# Recognition of a Halobacterial RiPP Protein by a Helical Minibinder

An arginine on a loop of the target, met by a cluster of acidic side chains from the binder, was the most distinctive residue of this site. The target was a CGCGG family rSAM-modified RiPP protein from Halobacteria, and the site continued from that loop across strands bearing both polar and nonpolar side chains. The binder was a helical minibinder of 79 residues.

Target sequence: MSTRDQQSDTERTAASETDESLPSFLDGDHDASWSANLERERYADDRETLIEHALAAIGRTDADYHVNLVTHPNHGTPEEYLEAPIHDHYPDAEASVVDQCGCGGYVYRVQQ

Starting binder sequence: SKIMRILRQIREFVERITDPKARKLKREILRLIEETMQAAEAGVPDEDVRDLIHDIINYAYKQGFDKVADGIFSILFNN

Predicted complex (target, then binder):
């Protein structure tokens, strides 16, 4: 069963396997802090979609809370490519890199 | 495997929680961790298992236990 009534047949949605699909963490709004996984392979060579999904994640986050954007290492530090788009769309948002894995991943925490 | 090592570290962190207010959260998260380990052993790809761990983190945030969520997140990210 799918958007309709997923069919209990345990076919996990094929939508999560396409590069064009909206990730499930963007299906609704978040009334608590949360983490958005932007480190999946679909983002490795697709900075534009990573930015689009990051902006969407911020927009679905209640103003009292933050979102941790876990970004794919291929794009370097998120400040270099996310700071300007975030500022353009959310002028009051505050963002900072709060952790950096030695294996290359970054955590960019954003709060409006 | 690396993902199983991460899951065992997360389980150990959660098992050490002693806050009585977190007793229900602890029980639920340990159950979710066990299910996630079973998925990994059944061959679910590592990046899907990592998404399941994000779901556990977000559940802890939703329940108001930010320190627990941050602790799990730190283990996931620093491995």
């Amino acid at each position: 069963m799918s958007t309709r009534d997923q069919q209990s047949d345990t076919e996990r949605t094929a939508a999560s396997e396409t590069d064009e699909s909206l990730p499930s963490f963007l299906d609704g709004d978040h009334d608590a802090s949360w983490s958005a996984n932007l480190e999946r392979e679909r983002y490795a060579d697709d900075r534009e979609t990573l930015i689009e999904h990051a902006l969407a994640a911020i927009g679905r986050t209640d103003a009292d809370y933050h979102v941790n954007l876990v970004t794919h290492p291929n794009h370097g530090t998120p400040e270099e490519y996310l700071e300007a788009p975030i500022h353009d769309h959310y002028p009051d948002a505050e963002a900072s890199v709060v952790d950096q894995c030695g294996c290359g991943g970054y955590v960019y925490r954003v709060q409006q | 495997s690396k993902i199983m090592r991460i899951l065992r570290q997360i389980r150990e962190f959660v098992e050490r929680i002693t806050d009585p207010k977190a007793r229900k959260l602890k029980r639920e998260i340990l159950r979710l961790i066990e299910e996630t380990m079973q998925a990994a052993e059944a061959g679910v790809p590592d990046e899907d298992v990592r998404d399941l761990i994000h779901d556990i983190i977000n559940y802890a945030y939703k329940q108001g236990f930010d320190k627990v969520a941050d602790g799990i997140f730190s283990i996931l990210f620093n491995n």

Every structure and binding outcome described here was computed, and none was checked by experiment.

In the starting model, the binder's third helix set Glu47, Asp48 and Asp51 against that arginine, target Arg40, and ran on past target Asn37, Ser35 and Trp34. The fourth helix paired Asp70 with target Arg109 and laid Phe73 and Phe77 over the strands around target Val70 and Val107. Each step introduced one or two mutations into the template, meaning the best binder so far, and was judged against it.

## The arginine loop and the neighbouring strand

In step 1, the sequence containing tyrosine in place of Glu47 and glutamine in place of His54 was predicted to bind far more loosely. Glu47 had formed a salt bridge with target Arg40 and hydrogen bonds with that residue and the backbone of target Glu41. His54 had hydrogen-bonded to target Ser35 while resting on Asn37 and Val70. The variant could not be placed reliably on the target, so its contacts were unknown. Losing the negative charge beside the arginine was a plausible cause, but the two mutations were not separated, and neither was kept.

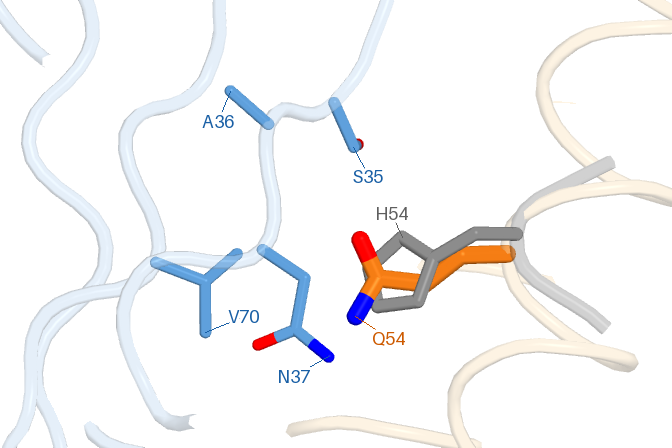
Glutamine in place of binder His54 near target Ser35, Ala36, Asn37 and Val70, with the old side chain gray, the new one orange and target residues blue. The close-ups each come from a single predicted structure, whose polar contacts are dashed; the text counts only contacts that most of the models share.

## Behind the binding face

Step 2 put leucine in place of both Ile29 and Tyr59, which was expected to improve binding. Neither position, on the second and third helices respectively, held a steady contact with the target before or after. Elsewhere, binder Phe77 lost its packing against target Asp99 and Tyr106. The contacts did not explain the gain, although leucine favors helices and may have suited the binder's own fold. This variant became the template.

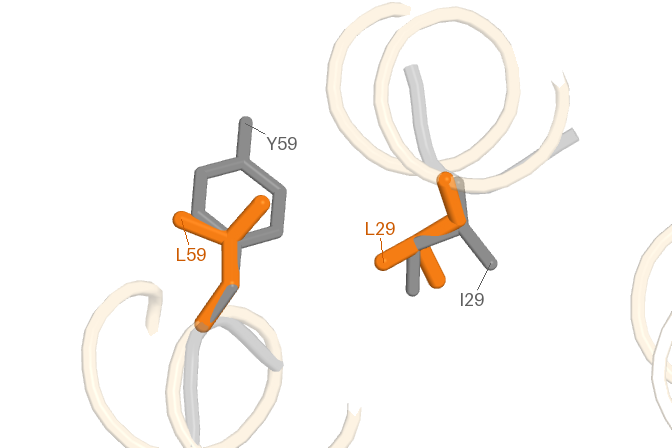
Leucine in place of binder Ile29 and Tyr59, with no target residue near enough to be drawn.

## The fourth helix against the strands

In step 3, grafting proline in place of Phe77 onto the template improved its predicted grip. The phenylalanine had lain against target Val70 and Val107, whereas proline only grazed target Glu39 and Cys103. However, binder Asn78 gained a hydrogen bond to target Glu39 and packing against Tyr106, and binder Asn79 made a backbone hydrogen bond to the same glutamate. Proline tends to interrupt helices, so the benefit may have come from redirecting the binder's tail. The mutation was carried forward.

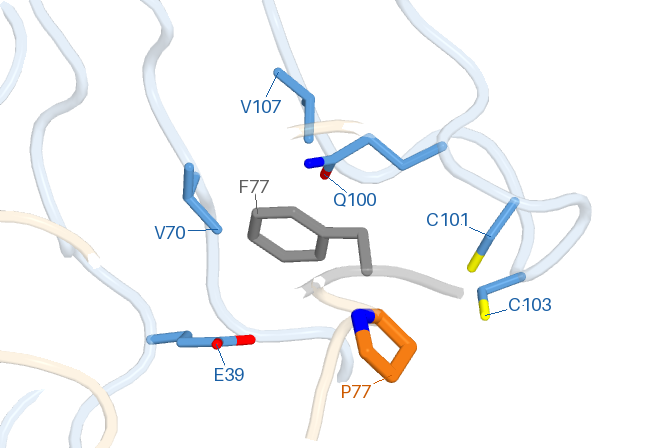
Proline in place of binder Phe77, with target Glu39, Val70, Gln100, Cys101, Cys103 and Val107.

When leucine in place of Phe73 and isoleucine in place of Pro77 were modeled in step 4, the complex was stabilized. Leu73 kept the ring's contacts with target Asn68 and Val107 but gave up those with Ser35, Val70 and Gln100. Ile77 settled against target Gln100, Cys101 and Val107. Binder Asn78 switched its hydrogen bond from target Glu39 to Asp99, and binder Tyr61 lost contact with target His66.

Branched aliphatic side chains may have fitted well around target Val107, restoring nonpolar packing that proline lacked, though neither mutation could be credited alone. Both entered the template.

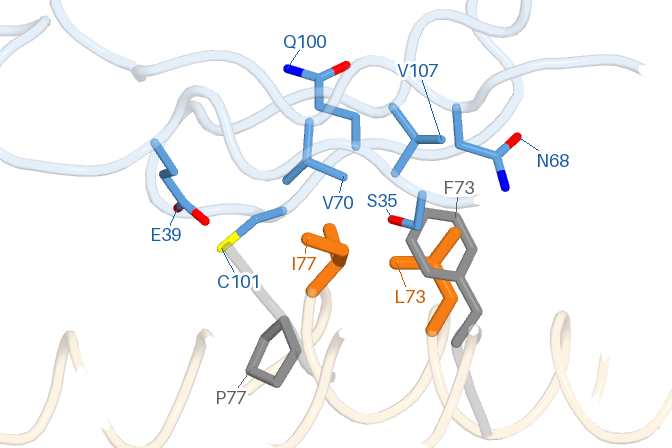
Leucine in place of binder Phe73 and isoleucine in place of Pro77, with target residues including Asn68, Val70, Gln100, Cys101 and Val107.

## Charged residues around the strands

In step 5, the sequence containing arginine in place of both Lys62 and Asn78 bound with about the same predicted tightness. Lys62 had formed a salt bridge with target Asp31, while Arg62 merely brushed target Ala32. Arg78 turned a hydrogen bond with target Asp99 into a salt bridge. The loss and gain may have cancelled, or both may have mattered little. The template was retained.

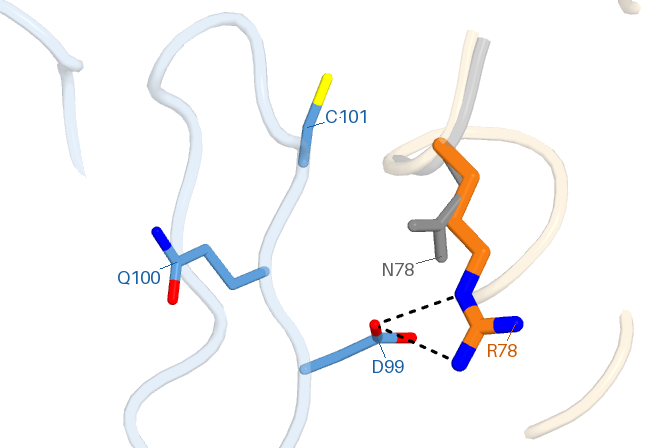
Arginine in place of binder Asn78, with target Asp99, Gln100 and Cys101.

Isoleucine in place of Lys62 and leucine in place of Asp70, in step 6, were expected to weaken binding greatly. The salt bridges to target Asp31 and Arg109 both gave way to glancing contacts. New hydrogen bonds from binder Asn58 to target Ser35 and from binder Tyr61 to target His66 did not compensate, and the variant was dropped. Since step 5 had tolerated losing the Lys62 bridge, the likelier cause was leaving target Arg109 without its acidic partner.

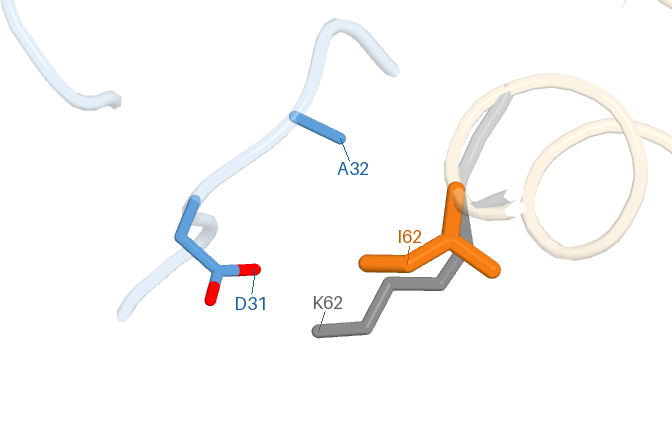
Isoleucine in place of binder Lys62, with target Asp31 and Ala32.

## The third helix near the target's tryptophan

In step 7, grafting phenylalanine in place of Tyr61 and arginine in place of Lys62 onto the template left its predicted grip essentially unchanged. Phe61 still lay against target Ser33 and Trp34 but, lacking a hydroxyl, lost the hydrogen bond to target Asn68. Arg62 again missed target Asp31, while binder Asn58 gained a hydrogen bond to target Ser35. The ring alone appeared sufficient at position 61. Neither mutation was adopted.

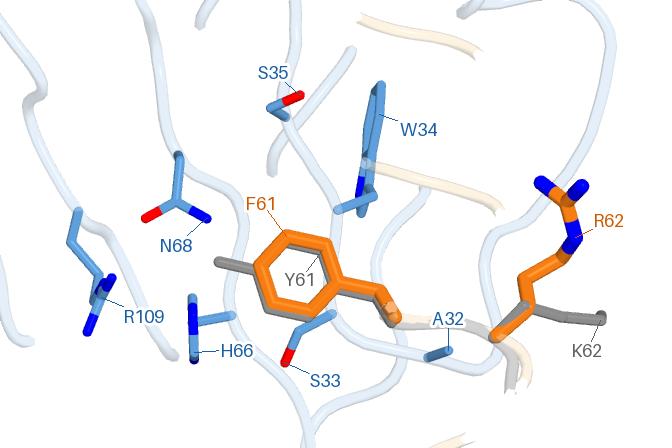
Phenylalanine in place of binder Tyr61 and arginine in place of Lys62, with target residues including Ala32, Ser33, Trp34 and Asn68.

When glutamine in place of Ile56 was modeled in step 8, the complex was largely unaffected. Neither side chain made steady contact with the target, which may explain why a polar replacement was tolerated. Binder Tyr61 regained its hydrogen bond to target His66 without evident benefit, and the template kept isoleucine.

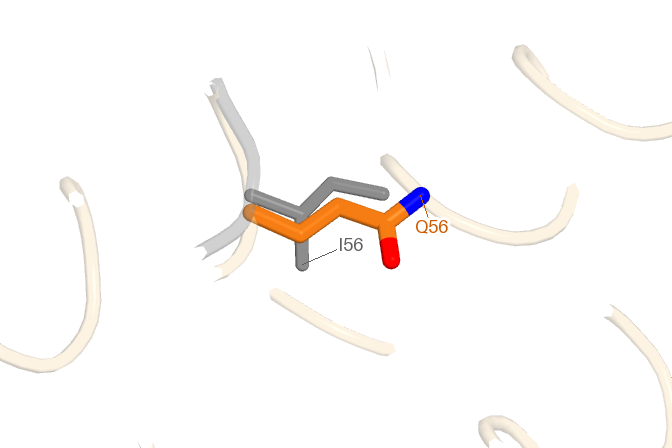
Glutamine in place of binder Ile56, with no target residue close enough to be shown.

In step 9, the sequence containing leucine in place of Phe13 and glutamate in place of Lys62 was predicted to bind about as tightly as the template, which stood. Position 13, on the first helix, had no lasting target contact in either form. Glu62 lost the salt bridge to target Asp31 and only skimmed Ala32. Tolerance of even a reversed charge suggested that this bridge contributed little.

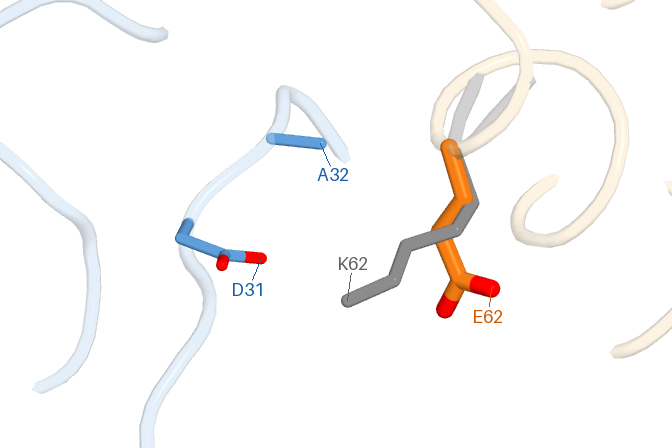
Glutamate in place of binder Lys62, with target Asp31 and Ala32.

## Across the strands, between the target's arginines

Valine in place of Ile33 and phenylalanine in place of His54, in step 10, were expected to leave binding much as it was. Binder position 33 made no steady target contact with either side chain. Phe54 exchanged the histidine's hydrogen bond to target Ser35 for packing against Ser35 and Ala36, while staying on target Asn37 and Val70. Broader packing may have offset the lost polar bond. Neither mutation was kept.

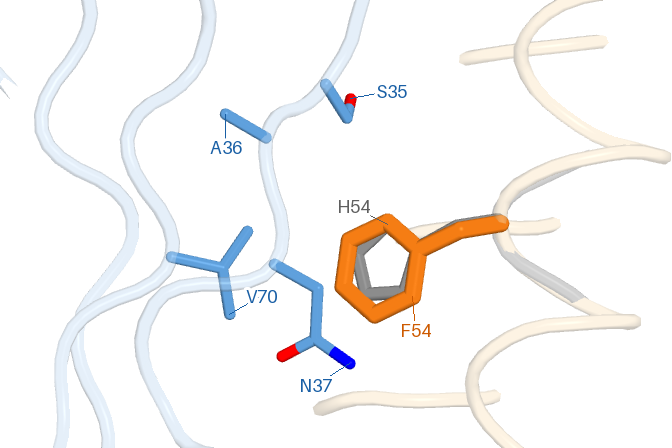
Phenylalanine in place of binder His54, with target Ser35, Ala36, Asn37 and Val70.

In step 11, grafting asparagine in place of Glu47 and alanine in place of Leu73 onto the template loosened its predicted grip severely. Shorter and uncharged, Asn47 lost the glutamate's salt bridge and hydrogen bonds, and scarcely reached target Asn37, Arg40 and Glu41. Ala73 lost the leucine's hold on target Asn68 and Val107, although binder Ile77 gained contact with target Asp99. Either loss could have been responsible, but the result echoed step 1, which had also removed Glu47. The variant was discarded.

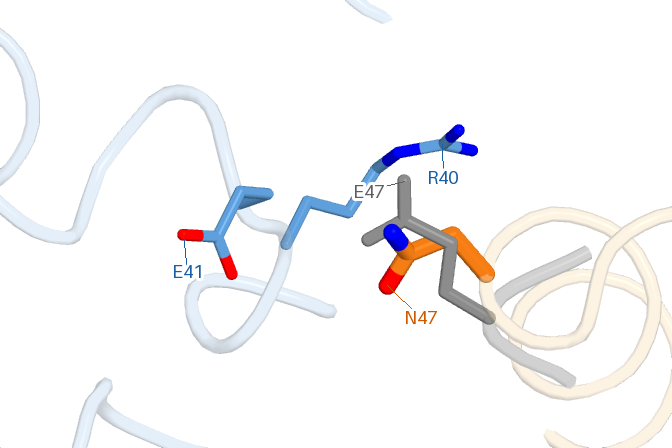
Asparagine in place of binder Glu47, with target Arg40 and Glu41.

When isoleucine in place of Lys2 and phenylalanine in place of His54 were modeled in step 12, the complex was about as stable as before. Neither residue at position 2 engaged the target steadily, and Phe54 again traded the hydrogen bond to target Ser35 for packing along that strand. The template did not change.

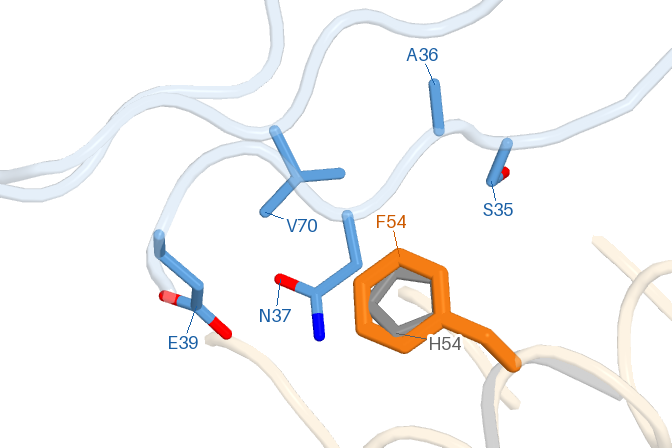
Phenylalanine in place of binder His54, beside target Ser35, Ala36, Asn37, Glu39 and Val70.

In step 13, the sequence containing arginine in place of Lys2 and phenylalanine in place of His54 bound with similar predicted tightness and was not adopted. Arg2, like the lysine, found no steady partner on the target, and Phe54 repeated its packing. Together with step 12, this suggested that charge at position 2 mattered little.

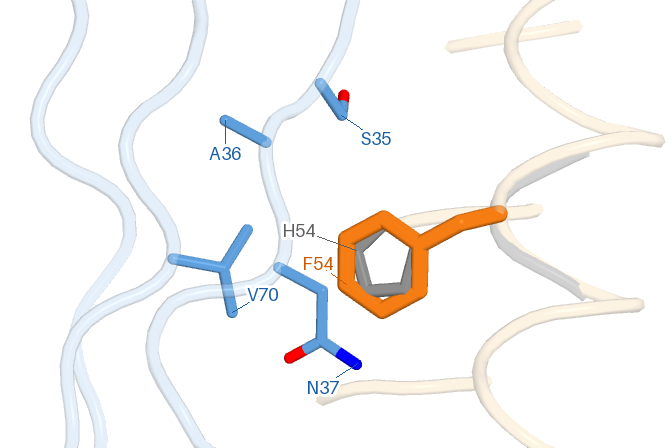
Phenylalanine in place of binder His54, near target Ser35, Ala36, Asn37 and Val70.

Step 14 combined phenylalanine in place of His54 with arginine in place of Asn78 and was expected to leave binding about the same. Phe54 covered target Ser35, Ala36, Asn37 and Val70, and Arg78 again formed a salt bridge with target Asp99. That bridge seemed to offer no more than the asparagine's hydrogen bond, perhaps because charged groups pay to shed water as they pair. The template was retained.

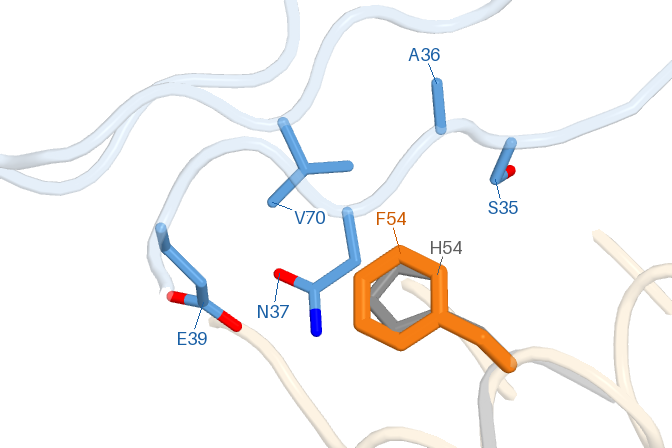
Phenylalanine in place of binder His54, with target Ser35, Ala36, Asn37, Glu39 and Val70.

In step 15, grafting glutamate in place of Asp70 onto the template left its predicted grip much the same. The longer acid preserved the salt bridge with target Arg109, and binder Tyr61 gained a hydrogen bond to target His66. Read beside step 6, this suggested that charge mattered more than length at position 70. Aspartate stayed.

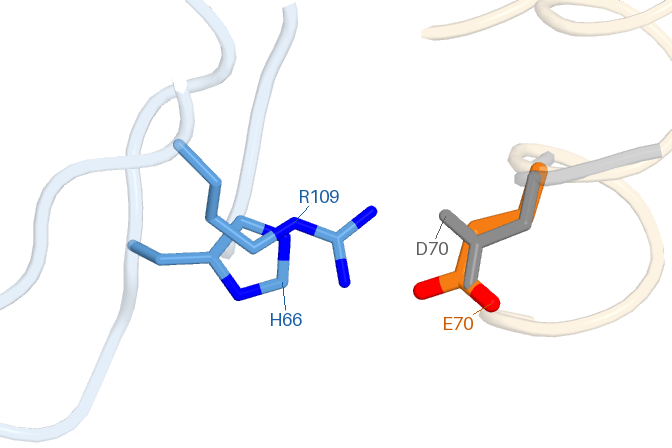
Glutamate in place of binder Asp70, with target His66 and Arg109.

When phenylalanine in place of His54 was modeled alone in step 16, the complex was essentially unaffected. Packing on target Ser35 and Ala36 once more replaced the hydrogen bond, and contact with target Asn37 and Val70 persisted. The two rings thus appeared interchangeable, making it unlikely that earlier companion mutations had masked a benefit. Histidine remained in the template.

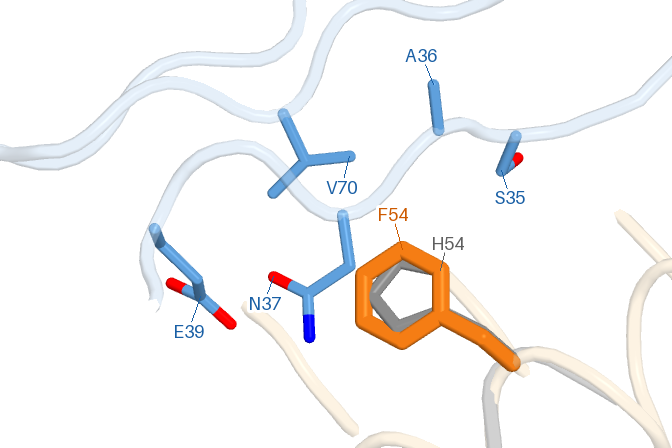
Phenylalanine in place of binder His54, near target Ser35, Ala36, Asn37, Glu39 and Val70.

In step 17, the sequence containing phenylalanine in place of His54 and glutamate in place of Lys62 was predicted to bind with roughly unchanged tightness. Phe54 packed as before, Glu62 only brushed target Ala32, and binder Glu47 added packing against target Glu41. The histidine's hydrogen bond to target Ser35 and the lysine's salt bridge to target Asp31 could apparently be given up together. Neither mutation was carried forward.

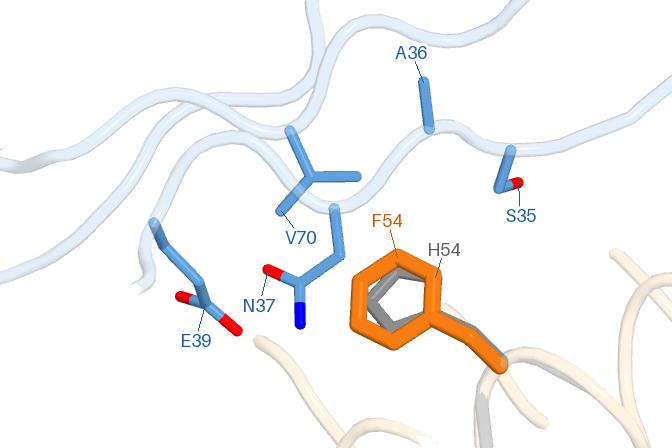
Phenylalanine in place of binder His54, alongside target Ser35, Ala36, Asn37, Glu39 and Val70.

## The interface as a whole

The best design was the template from step 4, which differed from the start by Leu29, Leu59, Leu73 and Ile77. Its interface was modeled with confidence, and it was predicted to bind far better than the starting design.

Final binder sequence: SKIMRILRQIREFVERITDPKARKLKRELLRLIEETMQAAEAGVPDEDVRDLIHDIINLAYKQGFDKVADGILSILINN

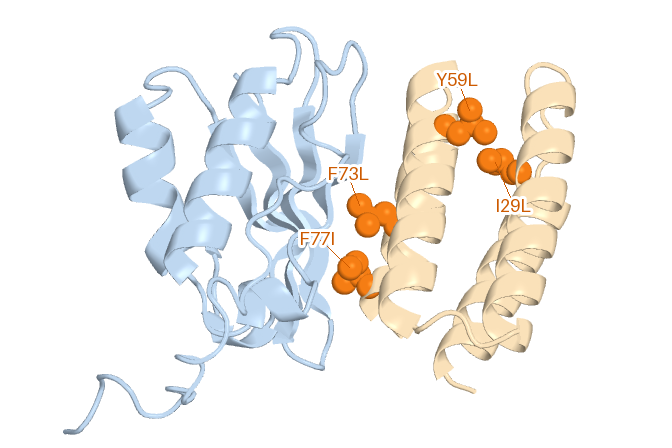
The whole final complex, with the target pale blue, the binder pale orange and side chains that differ from the start as orange spheres.

The predictions favored acidic partners for both target arginines: binder Glu47, Asp48 and Asp51 around Arg40, and aspartate or glutamate at binder position 70 opposite Arg109. Between these anchors they accepted histidine or phenylalanine at position 54, over target Asn37 and Val70, and tyrosine or phenylalanine at position 61, against target Trp34. They preferred the aliphatic pair Leu73 and Ile77 around target Val107, with asparagine or arginine at position 78 facing target Asp99. Leucines at positions 29 and 59 helped as a pair without steady target contact, while position 62 tolerated either charge. Binder Asp48, Arg50, Asp51, Asn58 and Ser74 made polar contacts but were never varied, so their importance was untested.

The changes to avoid, on these predictions, were replacing the acid at position 47 or 70 with a neutral side chain and shrinking position 73 to alanine. Each of those warnings came from paired mutations and so remained an inference.